The target is a DUF3168 domain-containing protein from the Terrabacteria group.

Target sequence: MTKEELATLLDELEIQVNEGIQSDENTSVYPRIVYWEFIWDSLTASGDEYDTKVTYQVSFFSQTPRHKKLLELKQKLNEKGLFPIINHEYIQEDKHFHSYFALEVLENV

Starting binder sequence: GKKELARELLEFLEKAYEEDYEGLTADDYGDMFKMINEAIDDEELRETAEKLKNGLFYSDDMPEEIYQEIKSELEAIIAA

This is the structural model for those sequences.
Amino acid sequence: MTKEELATLLDELEIQVNEGIQSDENTSVYPRIVYWEFIWDSLTASGDEYDTKVTYQVSFFSQTPRHKKLLELKQKLNEKGLFPIINHEYIQEDKHFHSYFALEVLENV
Amino acid sequence: GKKELARELLEFLEKAYEEDYEGLTADDYGDMFKMINEAIDDEELRETAEKLKNGLFYSDDMPEEIYQEIKSELEAIIAA
């Protein structure tokens, strides 16, 4: 999956989506998505040792568990053949749920 | 007391599970989270409350088997 494909998939949910290295967990908009580059990892392949694997974190914030847009996001990923492990946590201070997962994108340097 | 706390936990669980986690507000989940943490301090409720906390707040689903187990444990405490 390319970055452009990820951005398009997220936009199809028709909710607030922001790309950023730093997320603003204190915004009042729900549901919302923040995604950002999390890990850069160089791969060695068949003589081309400069390929870079970029891992994005995708964070979904909602006021309820099992939000319909989270379930829709999961289904859209599955339709693309992606089955990430989605982690869930509750942030008591903000009274919100944070659901997050990682996606890998291969990028030639 | 312990029985009243168990009754409130059970009522919330049943509503959340029956309504597929819809129909409850952010404040309702916040109040439940606080109530679950109070229940964890009670020796008889602790194990059940920890399962409930994980299933409602830290998992993407609560399997029917786990739901029925928690419900049965709470009902036993209410009836004791």

All structures and outcomes here come from computation, and none has been measured experimentally.

## Step 1: F33L and D60L

Together, F33L and D60L are predicted to be deleterious. In binder helix 2, the smaller L33 keeps target Y90 but no longer reaches Q92. Loop residue D60 gives up a salt bridge with target K74, a backbone hydrogen bond with R66 and contact with H88, while leucine settles against L70, K74 and I86. The new packing may not repay these losses, and the starting design stays.

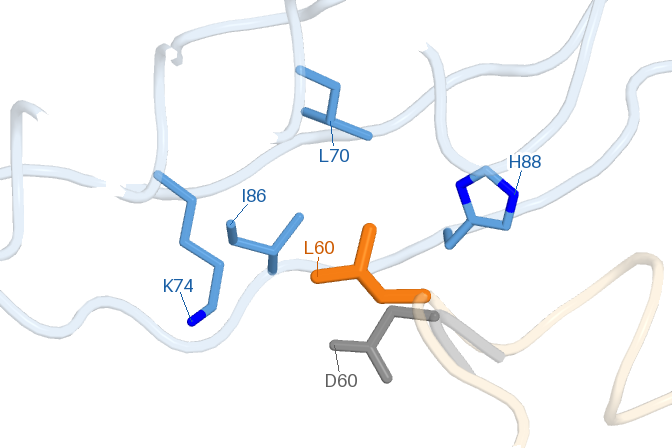
D60L near target L70, K74, I86 and H88, with the old side chain gray, the new one orange and target residues blue. In every panel, a dashed line is a polar contact in that particular model; the text counts only contacts that most of the models share.

## Step 2: G30S and Y58F

The prediction for G30S with Y58F is deleterious. Serine in helix 2 adds hydrogen bonds with target Q92 and contact with K95, and loop residue F58 reaches target H88 and F97 as well as E89. Elsewhere, binder A26, F33 and F57 lose target Q63, Q92 and Y90, respectively, so a shifted fit may offset the gains.

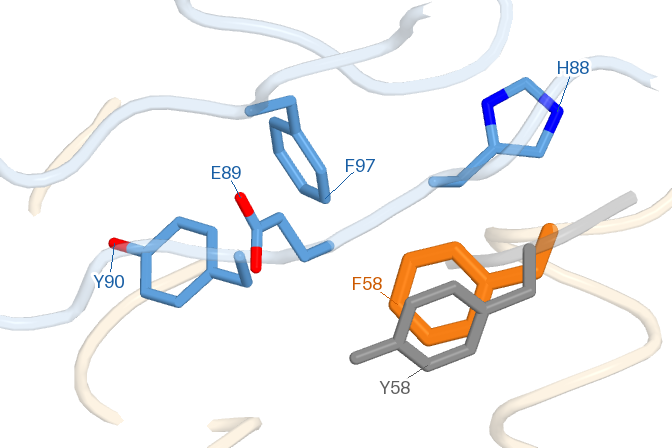
Y58F near target H88, E89, Y90 and F97, with the old binder laid onto the new pose.

## Step 3: F33K and F57N

F33K and F57N are predicted to be strongly deleterious, and the binder can no longer be placed reliably. Both phenylalanines lie against target Y90, with F57 in helix 3 also meeting F97. Charged or small polar replacements probably cover these aromatic rings poorly.

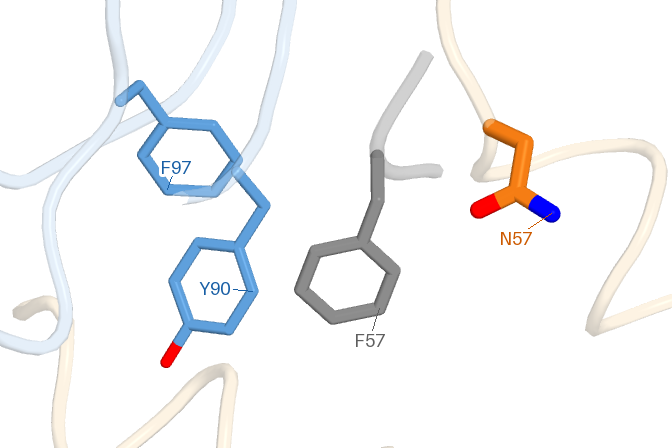
F57N beside target Y90 and F97.

## Step 4: D20E and D60E

For D20E with D60E, the predicted effect is strongly deleterious, with no dependable binding arrangement. These loop aspartates form salt bridges with target R66 and K74, respectively. Glutamate keeps the charge but is longer, which suggests that reach matters at one or both sites.

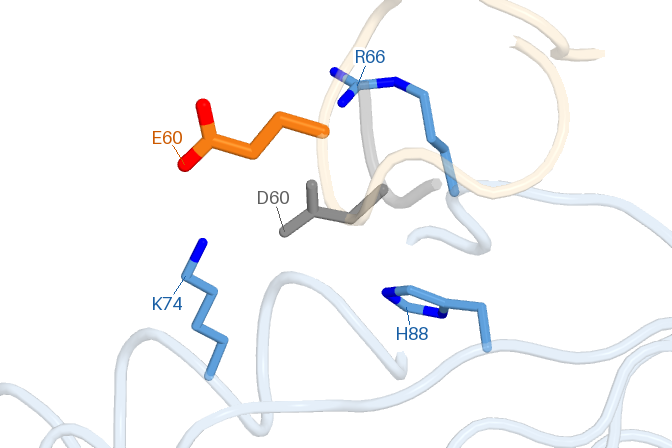
D60E near target R66, K74 and H88, with the variant laid onto the earlier design's pose.

## Step 5: Y21G and S59H

Combining Y21G and S59H is predicted to be strongly deleterious and leaves the complex uncertain. Glycine removes the loop ring that rests against target P65 and R66. Histidine adds bulk where binder S59 only grazes target H88. Either could be responsible.

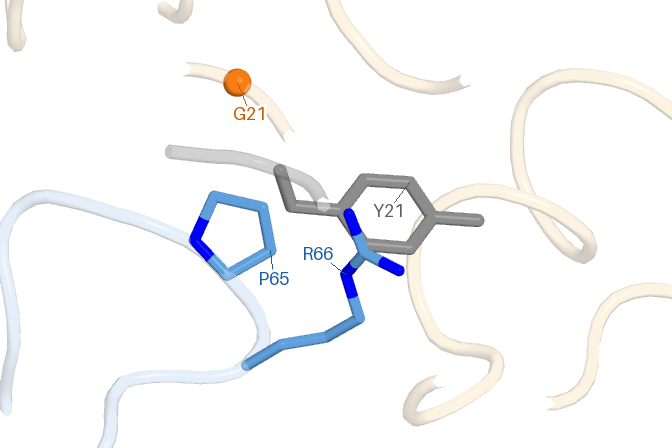
Y21G beside target P65 and R66.

## Step 6: G30S and L45F

G30S with L45F is predicted to be strongly beneficial, and this variant becomes the current lead. S30 keeps the backbone hydrogen bond with target Y90, adds one with Q92 and lies against K95. Binder D60 now hydrogen-bonds to target H88.

A small polar residue plausibly suits this close approach to the target's strands. Position 45 in helix 3 has no lasting target contact before or after, so any effect there is presumably indirect. Since G30S also appears in step 2, it cannot take the credit alone.

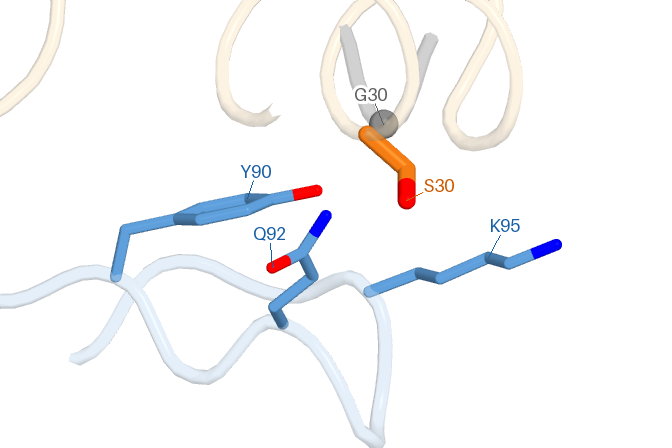
G30S beside target Y90, Q92 and K95.

## Step 7: D20T, Y29M and F57N

D20T, Y29M and F57N are predicted to be strongly deleterious, leaving no reliable placement. D20 has no persistent target contact in the current lead. Y29 in helix 2, however, spans target T64, P65 and F97, and F57 covers Y90 and F97. Removing both rings probably strips much of the cover from target F97.

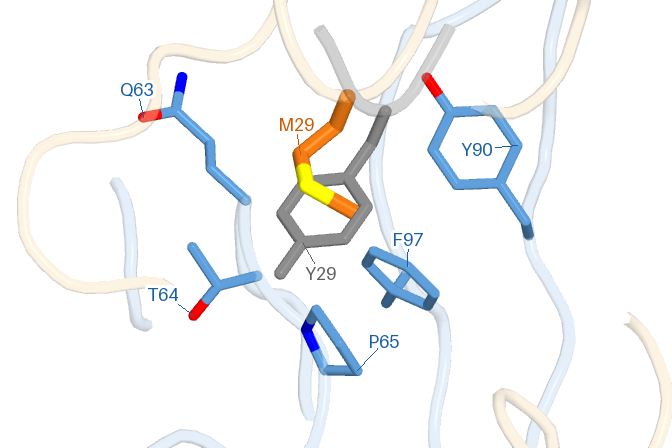
Y29M among target Q63, T64, P65, Y90 and F97.

## Step 8: Y21F, S30Y and F57Q

With Y21F, S30Y and F57Q, the prediction is strongly deleterious and the binder's position is unresolved. F21 retains a ring that could meet target P65. Tyrosine may be too large where S30 approaches target Y90 and Q92, and glutamine removes the aromatic face at 57.

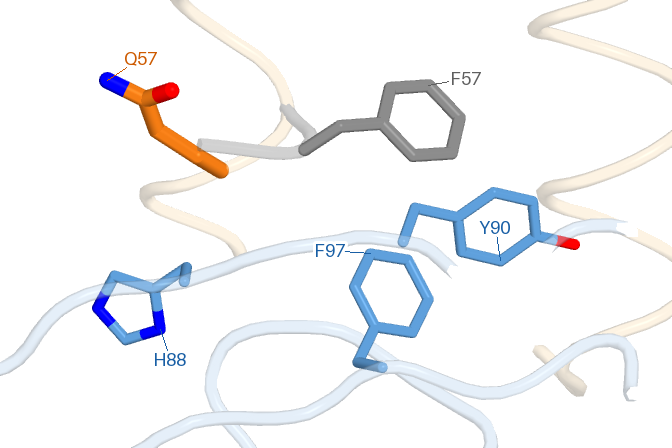
F57Q near target H88, Y90 and F97, with the variant laid onto the earlier design's pose.

## Step 9: Y21D and D61Q

The pair Y21D and D61Q is predicted to be strongly deleterious. D21 gains a salt bridge with target R66 but gives up the ring's packing against P65 and R66. In the other loop, neutral Q61 loses its own salt bridge with R66. Binder F57 and Y58 also leave target Y90 and E89. Relocating the charge apparently does not replace the combination of ring and acid.

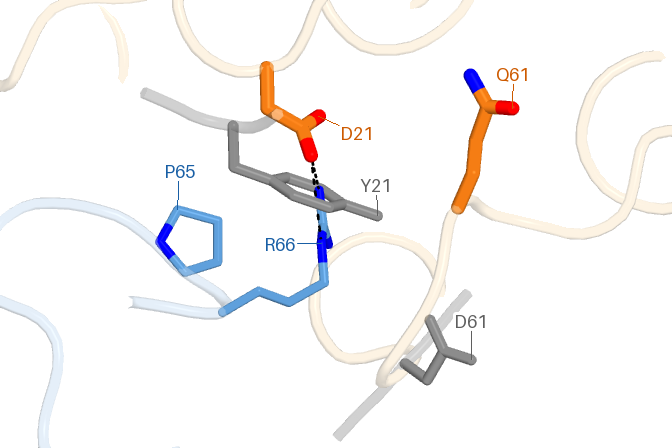
Y21D and D61Q around target P65 and R66.

## Step 10: F57Q and Y58F

F57Q plus Y58F gives a strongly deleterious prediction, without a trustworthy model of the complex. F58 keeps a ring, whereas Q57 puts an amide where phenylalanine meets target Y90 and F97. Every polar replacement at 57 so far accompanies this result, though always alongside other edits.

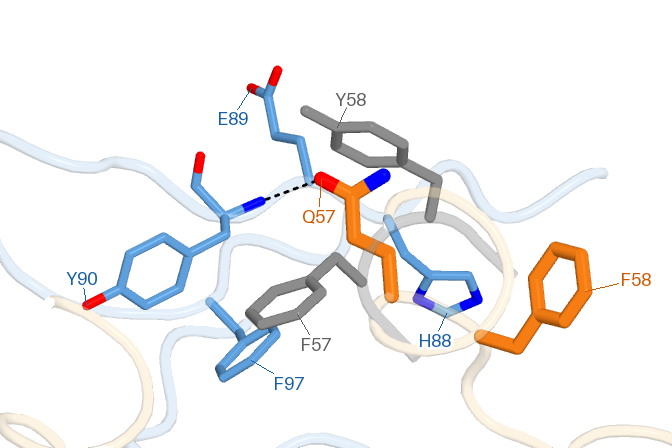
F57Q and Y58F near target H88, E89, Y90 and F97.

## Step 11: F33Y and A39G

F33Y and A39G are predicted to be neutral, and neither is carried forward. Tyrosine preserves the contacts with target Y90 and Q92, suggesting room for a hydroxyl as long as the ring remains. Position 39 in helix 2 stays off the interface.

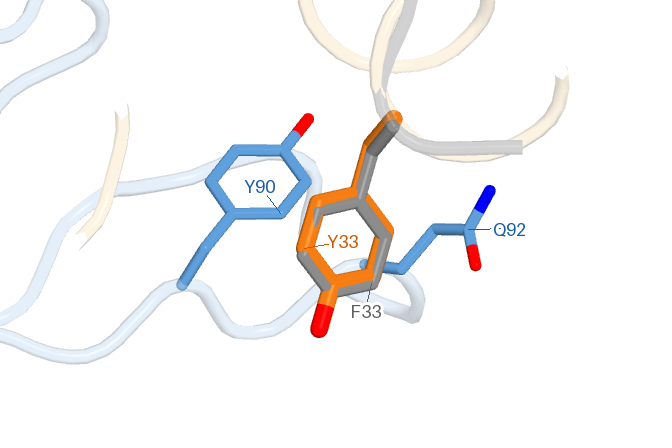
F33Y against target Y90 and Q92.

## Step 12: S30D, F45L and Y58K

The set S30D, F45L and Y58K is predicted to be strongly deleterious. D30 hydrogen-bonds to target Y90 and still touches K95, but loses Q92. K58 leaves target E89 despite their opposite charges and only brushes H88. Binder D60 loses its hydrogen bond to H88 as position 45 reverts to leucine. Placing opposite charges near each other produces no new salt bridge here.

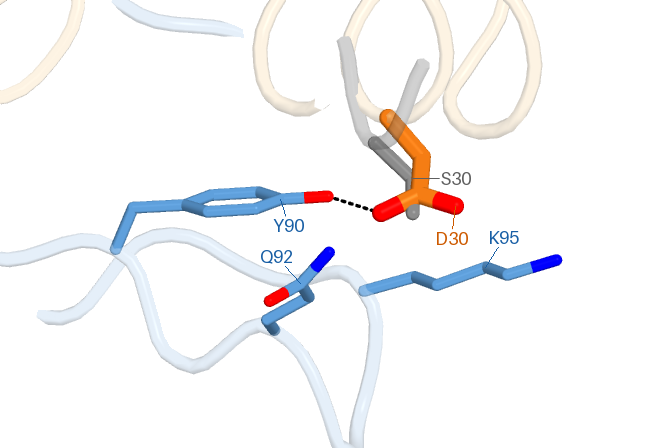
S30D beside target Y90, Q92 and K95.

## Step 13: Y58Q and S59A

Y58Q with S59A is predicted to be strongly deleterious, and no convincing docking emerges. S59 has only marginal contact with target H88, so losing the ring of Y58 against target E89 seems the likelier cause, although an altered loop shape is also possible.

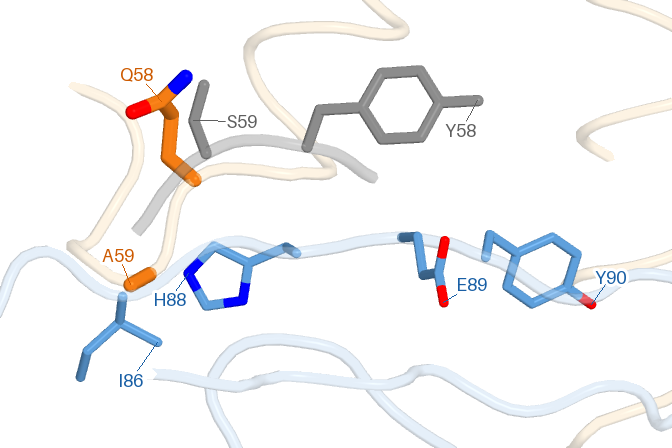
Y58Q and S59A near target I86, H88, E89 and Y90, with the variant laid onto the earlier design's pose.

## Step 14: Y29N and Y58A

For Y29N and Y58A, the predicted outcome is strongly deleterious, with the binding geometry in doubt. Asparagine is probably too short and polar to span target T64, P65 and F97, and alanine offers little surface to target E89.

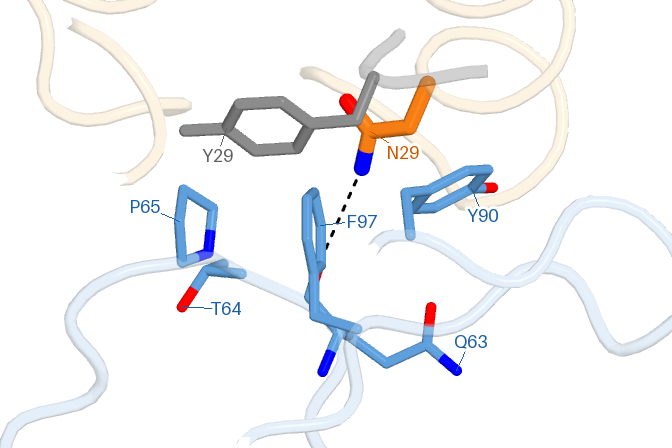
Y29N among target Q63, T64, P65, Y90 and F97.

## Step 15: Y29L, S30L and Y58L

Y29L, S30L and Y58L are predicted to be strongly deleterious, again without reliable placement. Leucine lacks the flat face of either tyrosine, and at 30 it may crowd target Y90 and Q92. Hydrophobicity alone does not appear sufficient across these sites.

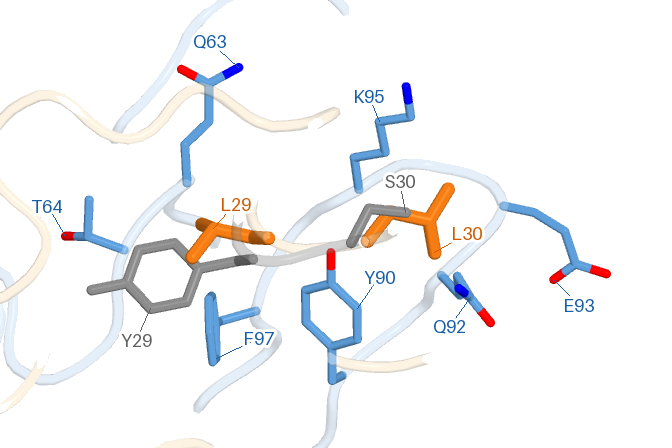
Y29L and S30L near target T64, Y90, Q92, K95 and F97, with the variant laid onto the earlier design's pose.

## Step 16: D28E, K34S and Y58F

The combination of D28E, K34S and Y58F is predicted to be beneficial and becomes the current lead. In helix 2, S34 hydrogen-bonds to target Q92, which lysine only skims, and S30 gains a further hydrogen bond to the same glutamine. Short hydroxyl side chains seem well matched to its amide. F58 keeps target E89, so the tyrosine hydroxyl looks dispensable in this setting, and position 28 remains without steady contact. No edit's contribution is isolated.

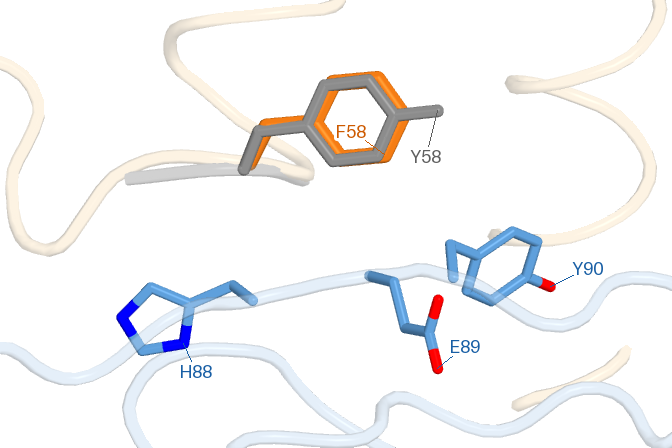
Y58F beside target H88, E89 and Y90.

## Step 17: D60M and M62Q

D60M and M62Q come out as neutral in the prediction, so the current lead stands. Methionine exchanges hydrogen bonds with target R66 and H88 for packing against L70, L71, K74, I86 and H88. Loop residue Q62 just grazes R66. Binder F57 loses target Y90 and F97, while Y29 and F33 pick them up, respectively. Gains and losses seem to balance, and an acid at 60 is not essential in this variant.

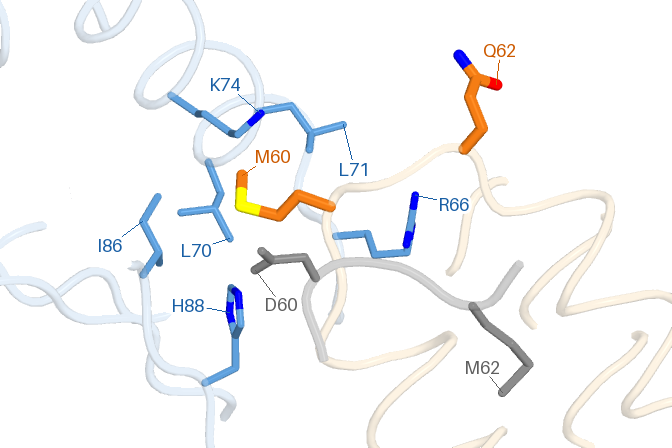
D60M and M62Q near target R66, L70, L71, K74, I86 and H88.

## Step 18: Y29F, L56I and D61H

Y29F, L56I and D61H together are predicted to be strongly deleterious. F29 keeps target P65 and F97 but trades T64 for Y90, and I56 in helix 3 settles against P65. H61 loses the salt bridge with target R66, and binder Y21 loses that arginine too. A new salt bridge from binder E19 to R66 apparently does not compensate. As in step 9, losing D61 is a plausible contributor.

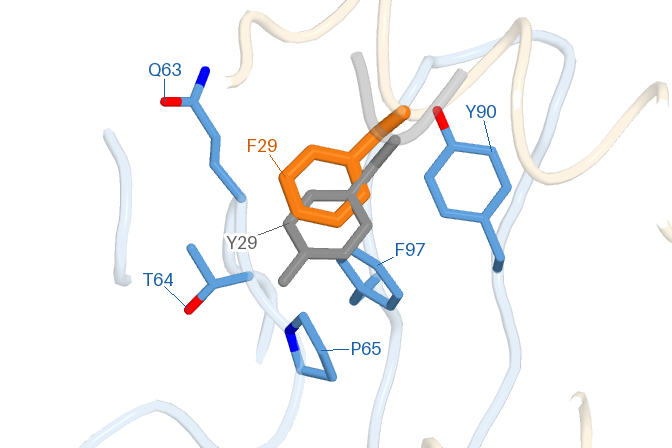
Y29F among target Q63, T64, P65, Y90 and F97.

## Step 19: S30H, F33Q and S34V

The prediction for S30H, F33Q and S34V is strongly deleterious, with no credible arrangement of the complex. All three original residues meet target Q92. Histidine adds bulk at 30, glutamine removes the ring against target Y90, and valine lacks the hydroxyl for hydrogen bonding.

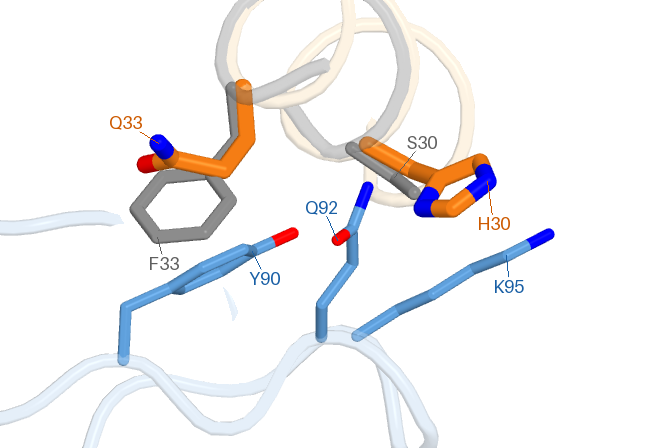
S30H and F33Q near target Y90, Q92 and K95, with the variant laid onto the earlier design's pose.

## What the target wants

The best design comes from step 16 and carries D28E, G30S, K34S, L45F and Y58F. Its modelled interface is confident, and it is predicted to be a large improvement on the start.

Final binder sequence: GKKELARELLEFLEKAYEEDYEGLTADEYSDMFSMINEAIDDEEFRETAEKLKNGLFFSDDMPEEIYQEIKSELEAIIAA

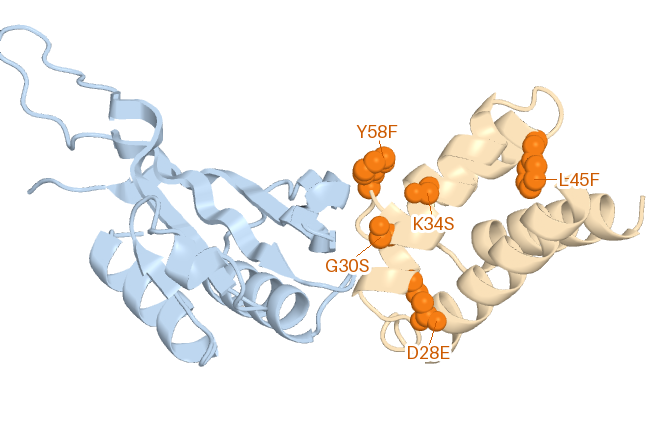
The final complex, with the target pale blue, the binder pale orange and side chains that differ from the start as orange spheres.

The predictions favor aromatic cover across the target's strands and the loop beside them. Binder Y21 meets target P65 and R66, Y29 meets T64, P65 and F97, phenylalanine or tyrosine at 33 meets Y90 and Q92, F57 meets Y90 and F97, and a ring at 58 meets E89.

Around these rings, they favor short polar side chains: serines at 30 and 34 for target Q92, and D61 for target R66. Binder D27 pairs with target K95 and A26 touches Q63, though neither is varied. Position 60 can hydrogen-bond to target R66 and H88 as aspartate, or pack near L70 and I86 as methionine, with no net gain in the variant tried. F45 is worth keeping, although contacts do not explain its role.

The predictions argue against replacing the rings with polar or aliphatic residues, enlarging position 30, removing the charge at 61, or lengthening the acids at 20 and 60 together. Every variant combines edits, so these preferences for individual positions remain inferences.